Nanobody replacements at the surface of the bacterial toxin RelE

One isoleucine, on a strand near the start of the bacterial addiction module toxin RelE, met the starting nanobody with both its backbone and its side chain. Beside it, helices presented a mix of hydrophobic and charged residues. All structures and binding effects described here were computed from modelled interfaces, not measured.

Target sequence: MKKIVILPSFERSIRRFTSTEKDRLIITLEKFNDFLVTGRISSGLGFKKIRHDIYEFRIDIRLRVIVKDEDDALYMVLAGTHEDIKRYLKDFS

Starting nanobody: QVQLQESGGGLVQPGGSLRLSCAASGTDSILPFPGWYRQAPGKERELVASITRRGSRFYAESVEGRFTISRDNVKNTLYLQMNSLKPEDTAMYYCRDWSDDSWGQGTQVTVSS

Structure prediction before any mutation:
């Protein structure tokens, strides 16, 4: 099982979360960890591939987490809205 | 009112180890997502490691494989085992729950030859 690593971009992205959003994120992180350990996906996680080596899963209807799958680890890149994710993924010109 | 007290910091050589402790008082409640944070001079405070109530562990890239977060629910205490310490780990270390905006005094870790 690959290890999970939190990037600084992820930590920064969740600083603005309300306490309710943080609570939902904690539940989602536990669901994601359970999925990695057991291979069974829980309802509502919405884990899917969005690019080569890039996946997302849902916190709720509005918020998602972006994960990058690398050789030895899963990197948690950021959490945010669809717009936040689009902005991040376009990279910086 | 919950109060968190950090301890266990000190001066160590590169490659050394330290174990930090964070004692919670003023409540029996288990914090939902406590973690360790650090702040080096001139830098922002950053997340180092976090652990959920159920024991899922999360680490910053810079410490993964070297640091281990754990909790003892009987003692209501959070720990950070720091191995293979490097000069860049030098910082004031704090414990805090994700939902809490307050910070304690912290405990200084200095890694220097």
């Amino acid at each position: 099982m690959k290890k999970i690593v939190i990037l600084p971009s992820f930590e920064r992205s969740i600083r603005r979360f309300t306490s309710t959003e943080k609570d939902r994120l904690i539940i989602t992180l536990e669901k994601f960890n359970d999925f990695l350990v057991t291979g069974r996906i829980s309802s509502g996680l919405g884990f899917k591939k969005i690019r080569h080596d890039i996946y997302e899963f849902r916190i709720d209807i509005r918020l998602r987490v972006i994960v990058k799958d690398e050789d030895d680890a899963l990197y948690m890149v950021l959490a945010g809205t669809h717009e936040d994710i689009k902005r991040y993924l376009k990279d910086f010109s | 009112q919950v109060q968190l007290q950090e301890s266990g910091g000190g001066l160590v050589q590169p490659g050394g180890s330290l174990r930090l402790s964070c004692a919670a008082s003023g409540t029996d409640s288990i914090l939902p997502f406590p973690g360790w944070y650090r702040q080096a001079p001139g830098k922002e405070r950053e997340l180092v490691a976090s652990i959920t109530r159920r024991g899922s562990r999360f680490y910053a890239e810079s410490v993964e494989g070297r640091f281990t977060i754990s909790r003892d629910n009987v003692k209501n205490t959070l720990y950070l085992q720091m191995n293979s310490l490097k000069p860049e780990d030098t910082a004031m270390y704090y414990c805090r729950d994700w939902s809490d905006d307050s910070w304690g005094q912290g405990t200084q870790v200095t890694v220097s030859s």

That isoleucine was Ile6. The nanobody's Tyr59 and Glu61 formed backbone hydrogen bonds with it, while Leu47 and Phe58 lay against it. Numbering runs sequentially along each chain, without an antibody scheme. Every replacement was made in the nanobody and judged against the baseline, the best design up to that point.

Arg54 to Gly in CDR2, with Trp98 to Phe and Asp100 to Ser in CDR3, was predicted to weaken binding. Arg54 had rested on the target's Glu30 and formed a salt bridge with its Asp34. Trp98 had covered RelE's Ile14, Leu25 and Ile26, while Asp100 had no consistent partner. The variant could not be placed reliably, and no single replacement could be blamed.

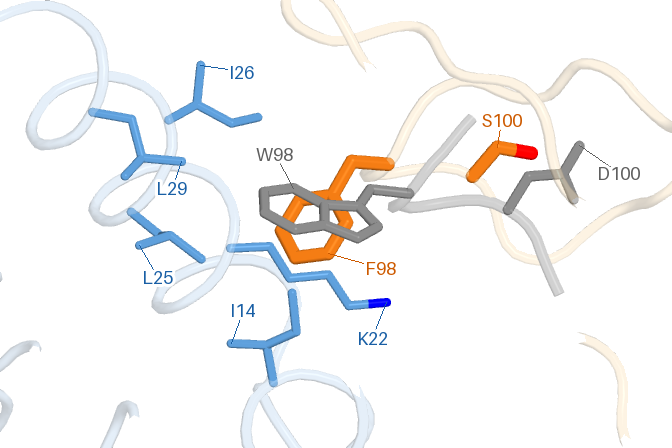
Trp98 to Phe and Asp100 to Ser near the target's Ile14, Lys22, Leu25 and Ile26, with old side chains gray, new ones orange and target residues blue. Throughout, dashed lines are the polar contacts of just the one model drawn; some don't hold up in repeat predictions, and the text doesn't count them.

Combining Arg54 to Lys, Phe58 to Gly and Trp98 to Tyr greatly weakened predicted binding. Phe58, in CDR2, had spanned the target's Ile4, Ile6, Leu29 and Met76, bridging strands and helix. Glycine offers nothing to cover such a hydrophobic patch, a plausible cause, although the other replacements and an uncertain binding position left this unresolved.

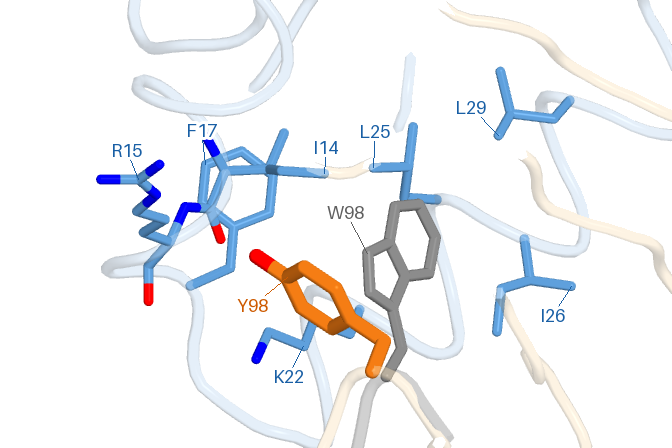
Trp98 to Tyr, overlaid on the earlier design's pose, near the target's Ile14, Lys22, Leu25 and Ile26.

Phe33 to Val, alone in CDR1, was predicted to weaken binding. The ring had lain on the target's Ile26 and Leu29, and without it no dependable arrangement emerged. Valine is also hydrophobic, so the likely shortfall was its reach.

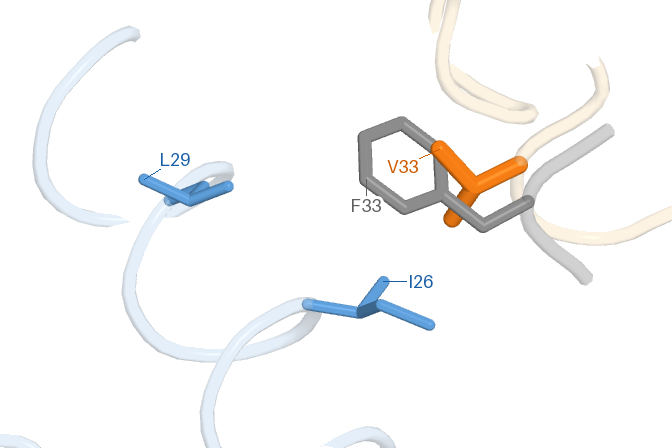
Phe33 to Val beside the target's Ile26 and Leu29.

With Pro32 to Ala in CDR1, plus Ser56 to Asp and Tyr59 to Ser in CDR2, predicted binding weakened. Pro32 had grazed RelE's Ile26, Ser56 had hydrogen-bonded to its Asn33, and Tyr59 had paired with its strand. An aspartate near the target's Glu30 might be repelled, but the complex was too uncertain to show this.

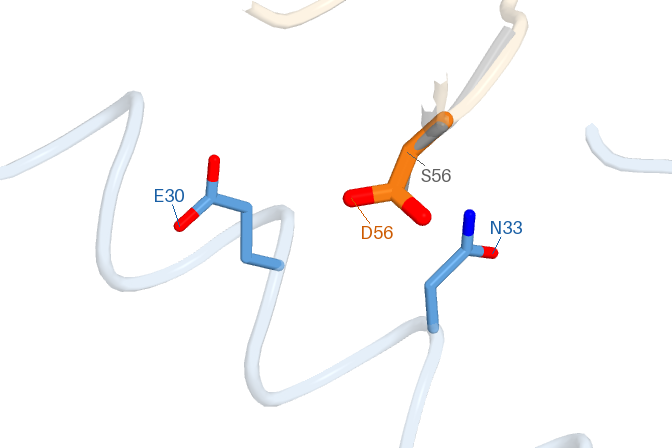
Ser56 to Asp beside the target's Glu30 and Asn33.

Arg54 to Lys by itself left predicted binding about the same. Lysine still leaned on the target's Glu30 but lost the salt bridge to Asp34. That bridge apparently contributed little, as is common for charge pairs exposed to water. The starting design remained the baseline.

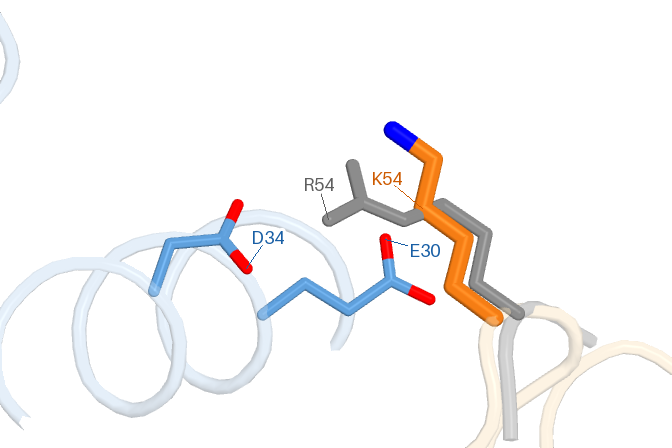
Arg54 to Lys beside the target's Glu30 and Asp34.

Arg54 to Leu, Ser56 to Leu and Tyr59 to His, all in CDR2, were together predicted to strengthen binding. Leu54 stayed against the target's Glu30. Leu56 gave up the hydrogen bond to RelE's Asn33 but lay against both that residue and Ile4. His59 extended the backbone pairing from the target's Ile6 to Ile4, while the nanobody's Glu61 lost touch with Tyr75. Better coverage of the strand may explain the gain, though credit could not be divided. All three replacements entered the baseline.

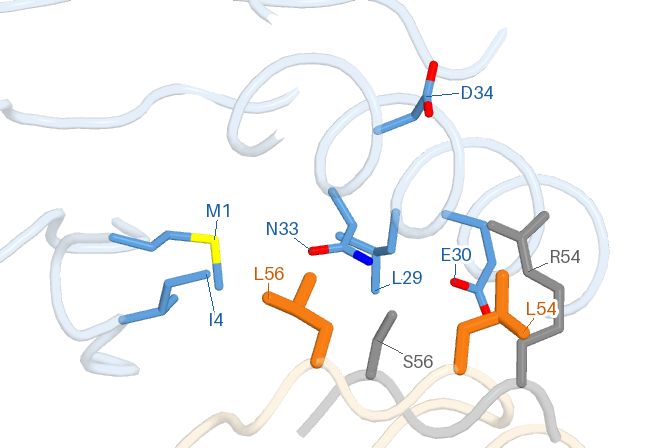
Ser56 to Leu and Arg54 to Leu near the target's Ile4, Glu30, Asn33 and Asp34.

Arg57 to Leu with His59 to Phe, again in CDR2, was predicted to weaken binding sharply. Position 57 only brushed the target's Ile4 either way. Phe59 kept the backbone bond to Ile6 but lost that to Ile4, and the nanobody's Glu64 left the target's Val5. The nanobody's Arg96 also came near RelE's like-charged Lys22. Looser strand pairing may have contributed.

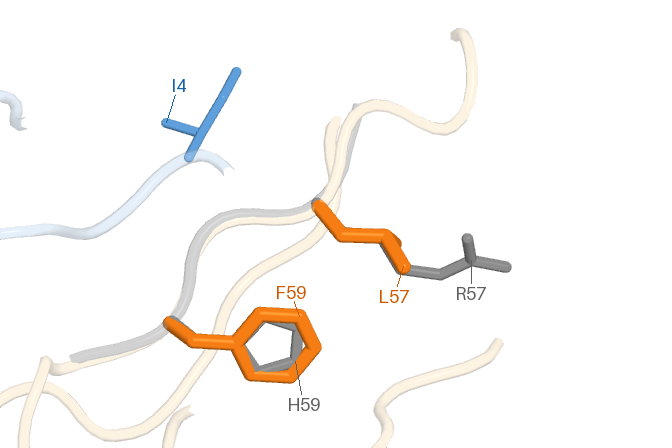
His59 to Phe and Arg57 to Leu near the target's Ile4.

Trp98 to Phe on its own greatly strengthened predicted binding. In this baseline, tryptophan touched the target's Ile14, Lys22, Leu25 and Ile26, and phenylalanine touched the same residues. The contacts therefore did not explain the gain, although a smaller, wholly nonpolar ring may have fitted more comfortably. Phe98 was carried forward, despite having earlier been part of a combination with weaker predicted binding.

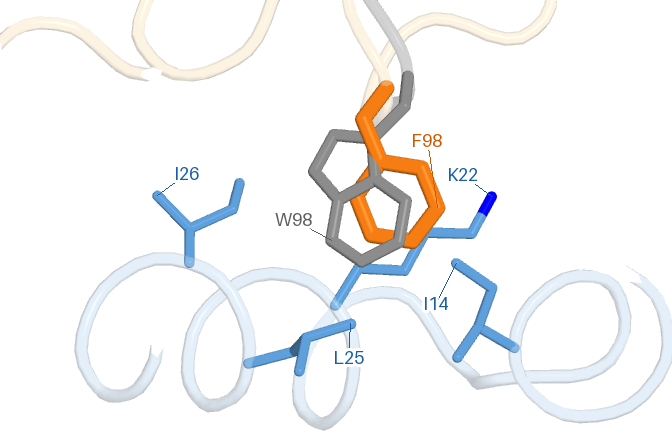
Trp98 to Phe among the target's Ile14, Lys22, Leu25 and Ile26.

Phe98 to Thr was predicted to weaken binding severely. The ring's seat on the target's helices gave way to a complex with no trustworthy arrangement. Threonine was probably too short and too polar to cover this surface.

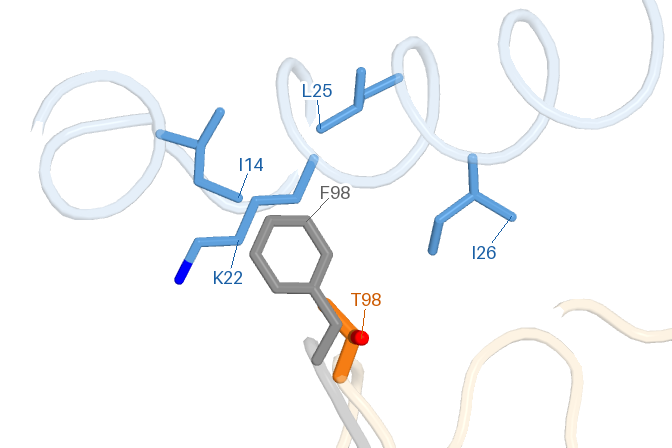
Phe98 to Thr among the target's Ile14, Lys22, Leu25 and Ile26.

Predicted binding weakened with Leu54 to Ile. Leucine had lain against the target's Glu30 and formed a backbone hydrogen bond with it, whereas isoleucine touched Asn33 instead. The nanobody's Thr52 and Arg53 also lost their contacts with Glu30. Unlike arginine, lysine and leucine, isoleucine branches right beside the backbone, which may have distorted the loop.

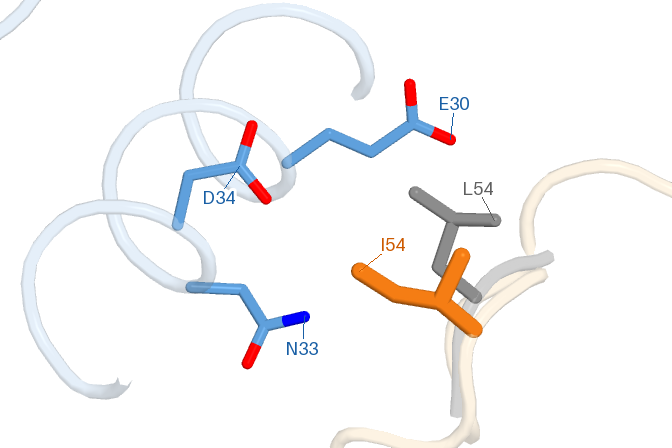
Leu54 to Ile near the target's Glu30, Asn33 and Asp34.

Phe33 to Asn with Phe58 to Tyr was predicted to weaken binding markedly. Asn33 of the nanobody held neither Ile26 nor Leu29 of RelE. Tyr58 kept the target's Ile4, Ile6 and Met76 but also lost Leu29. The nanobody's Leu56 gained the target's Leu36, while Thr52 and Leu54 no longer rested on Glu30. Both replacements added polarity around RelE's Leu29, and uncovering it was a likely cost.

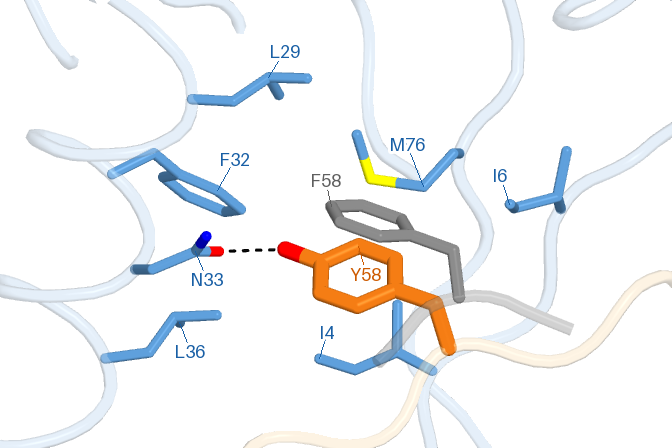
Phe58 to Tyr near the target's Ile4, Ile6, Leu29 and Met76.

Leu56 to Asn, Arg57 to Val and Phe58 to Gln brought a steep fall in predicted binding. No reliable placement remained. The leucine and phenylalanine had covered the hydrophobic patch around the target's Ile4, and amides would be expected to suit it poorly, since burying them costs hydrogen bonds to water.

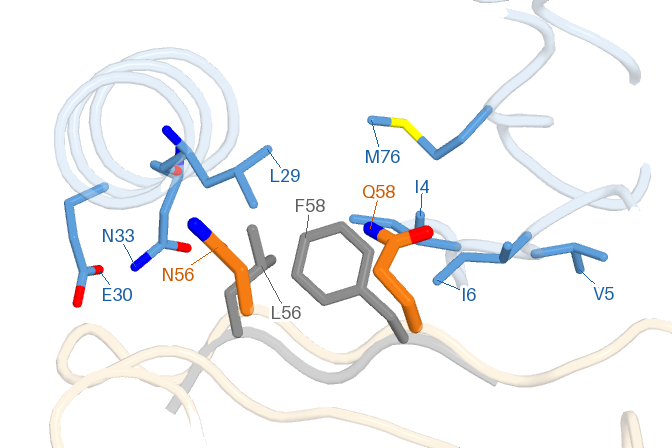
Phe58 to Gln and Leu56 to Asn, overlaid on the earlier design's pose, near the target's Ile4, Ile6, Leu29, Asn33 and Met76.

Leu56 to Gly with His59 to Tyr was predicted to weaken binding greatly. Glycine lost the target's Ile4 and scarcely reached its Asn33. Tyr59 kept the backbone bonds to Ile4 and Ile6, so that pairing did not require histidine. The missing leucine side chain was the more visible loss, though it was not tested alone.

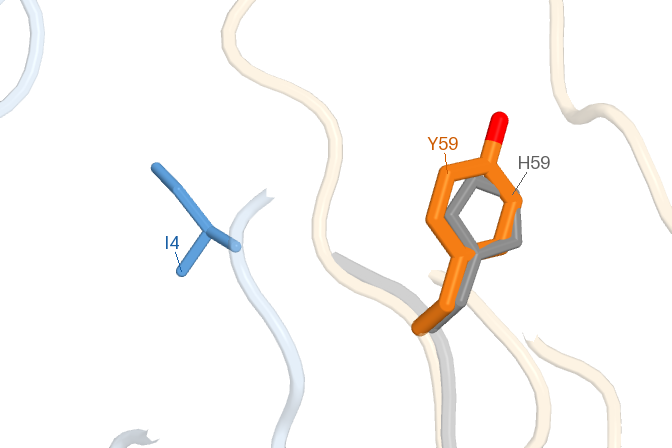
His59 to Tyr near the target's Ile4.

Leu56 to Gly, Arg57 to Thr and His59 to Tyr likewise left predicted binding far weaker than the baseline's. Threonine, like arginine, only skimmed the target's Ile4. The backbone pairing survived, but Gly56 again offered little, and the nanobody's Phe58 lost RelE's Met76. Strand pairing alone seemed unable to make up for thinner packing.

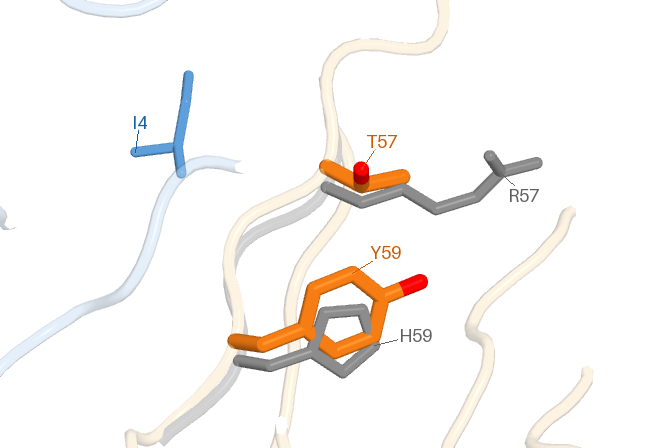
His59 to Tyr and Arg57 to Thr near the target's Ile4.

Ser29 to Val, in CDR1, made no appreciable difference to predicted binding. Neither side chain had lasting contact with RelE, so the added hydrophobic surface had nothing to cover. Ser29 stayed in the baseline.

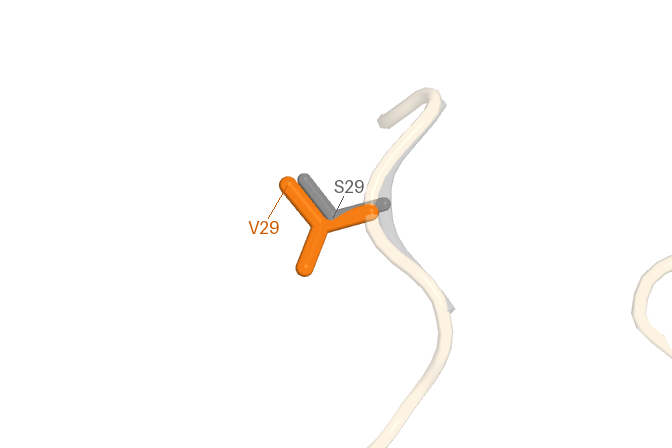
Ser29 to Val, with no target residue close enough to be drawn.

Arg57 to Gln with Phe98 to Arg was predicted to weaken binding heavily. Position 57 remained marginal to the target's Ile4. Arg98 lost RelE's Leu25 and Ile26 and only grazed Ile14 and Lys22, while the nanobody's Thr52 and Arg53 let go of Glu30. A positive charge probably suited neither the hydrophobic patch nor the neighbouring lysine.

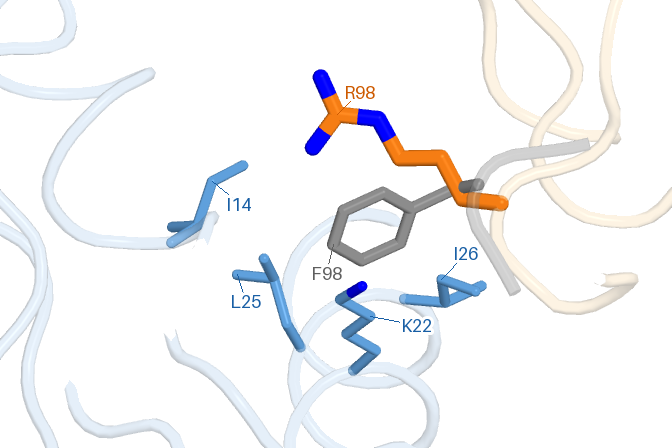
Phe98 to Arg among the target's Ile14, Lys22, Leu25 and Ile26.

Leu54 to Gly in CDR2 with Ser99 to Arg in CDR3 was predicted to strengthen binding. Gly54 gave up side-chain packing on the target's Glu30, as did Thr52, but kept its backbone hydrogen bond there and added one to Asn33. Ser99 had lightly touched RelE's Lys22, Asp23 and Ile26, whereas Arg99 settled against Ile26. Glycine's flexibility and arginine's long aliphatic stem could each have helped, and both were kept.

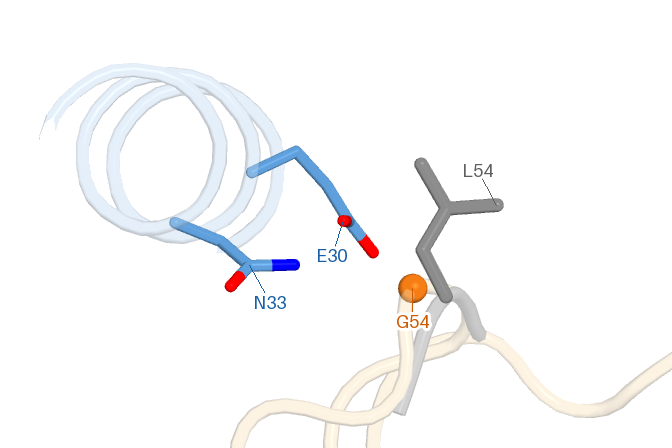
Leu54 to Gly beside the target's Glu30 and Asn33.

This variant was the best overall, with a confidently modelled interface and far stronger predicted binding than the start. It carried Arg54 to Gly, Ser56 to Leu, Tyr59 to His, Trp98 to Phe and Ser99 to Arg.

Final nanobody: QVQLQESGGGLVQPGGSLRLSCAASGTDSILPFPGWYRQAPGKERELVASITRGGLRFHAESVEGRFTISRDNVKNTLYLQMNSLKPEDTAMYYCRDFRDDSWGQGTQVTVSS

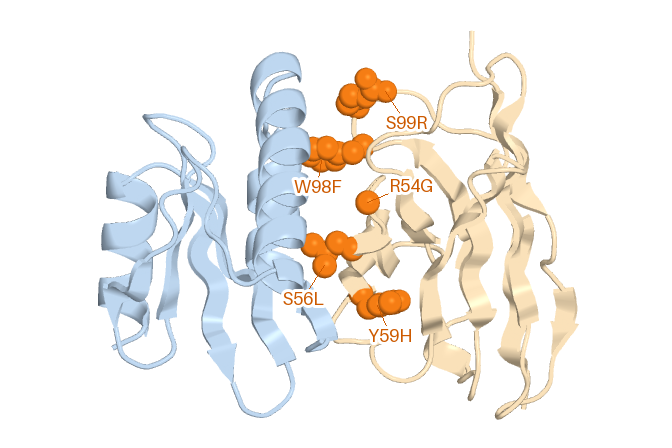
The whole final complex, with the target pale blue, the nanobody pale orange and side chains that differ from the start as orange spheres.

The predictions favored hydrophobic coverage of RelE, supported by backbone hydrogen bonds. They preferred phenylalanine at nanobody position 98 for the target's Ile14, Leu25 and Ile26, and at position 33 for Ile26 and Leu29. Less directly, from combined replacements, they favored Phe58 and Leu56 over the patch around the target's Ile4, with His59 pairing along its strand and Arg99 against its Ile26. Position 54 appeared to need backbone access to the target's Glu30 more than a charge, and glycine provided it. The framework salt bridges from Glu44 to RelE's Arg15 and from Glu64 to its Lys3 persisted but were never tested.

The predictions argued against small or polar side chains at nanobody positions 33, 56, 58 and 98, positive charge at 98, and branching beside the backbone at 54.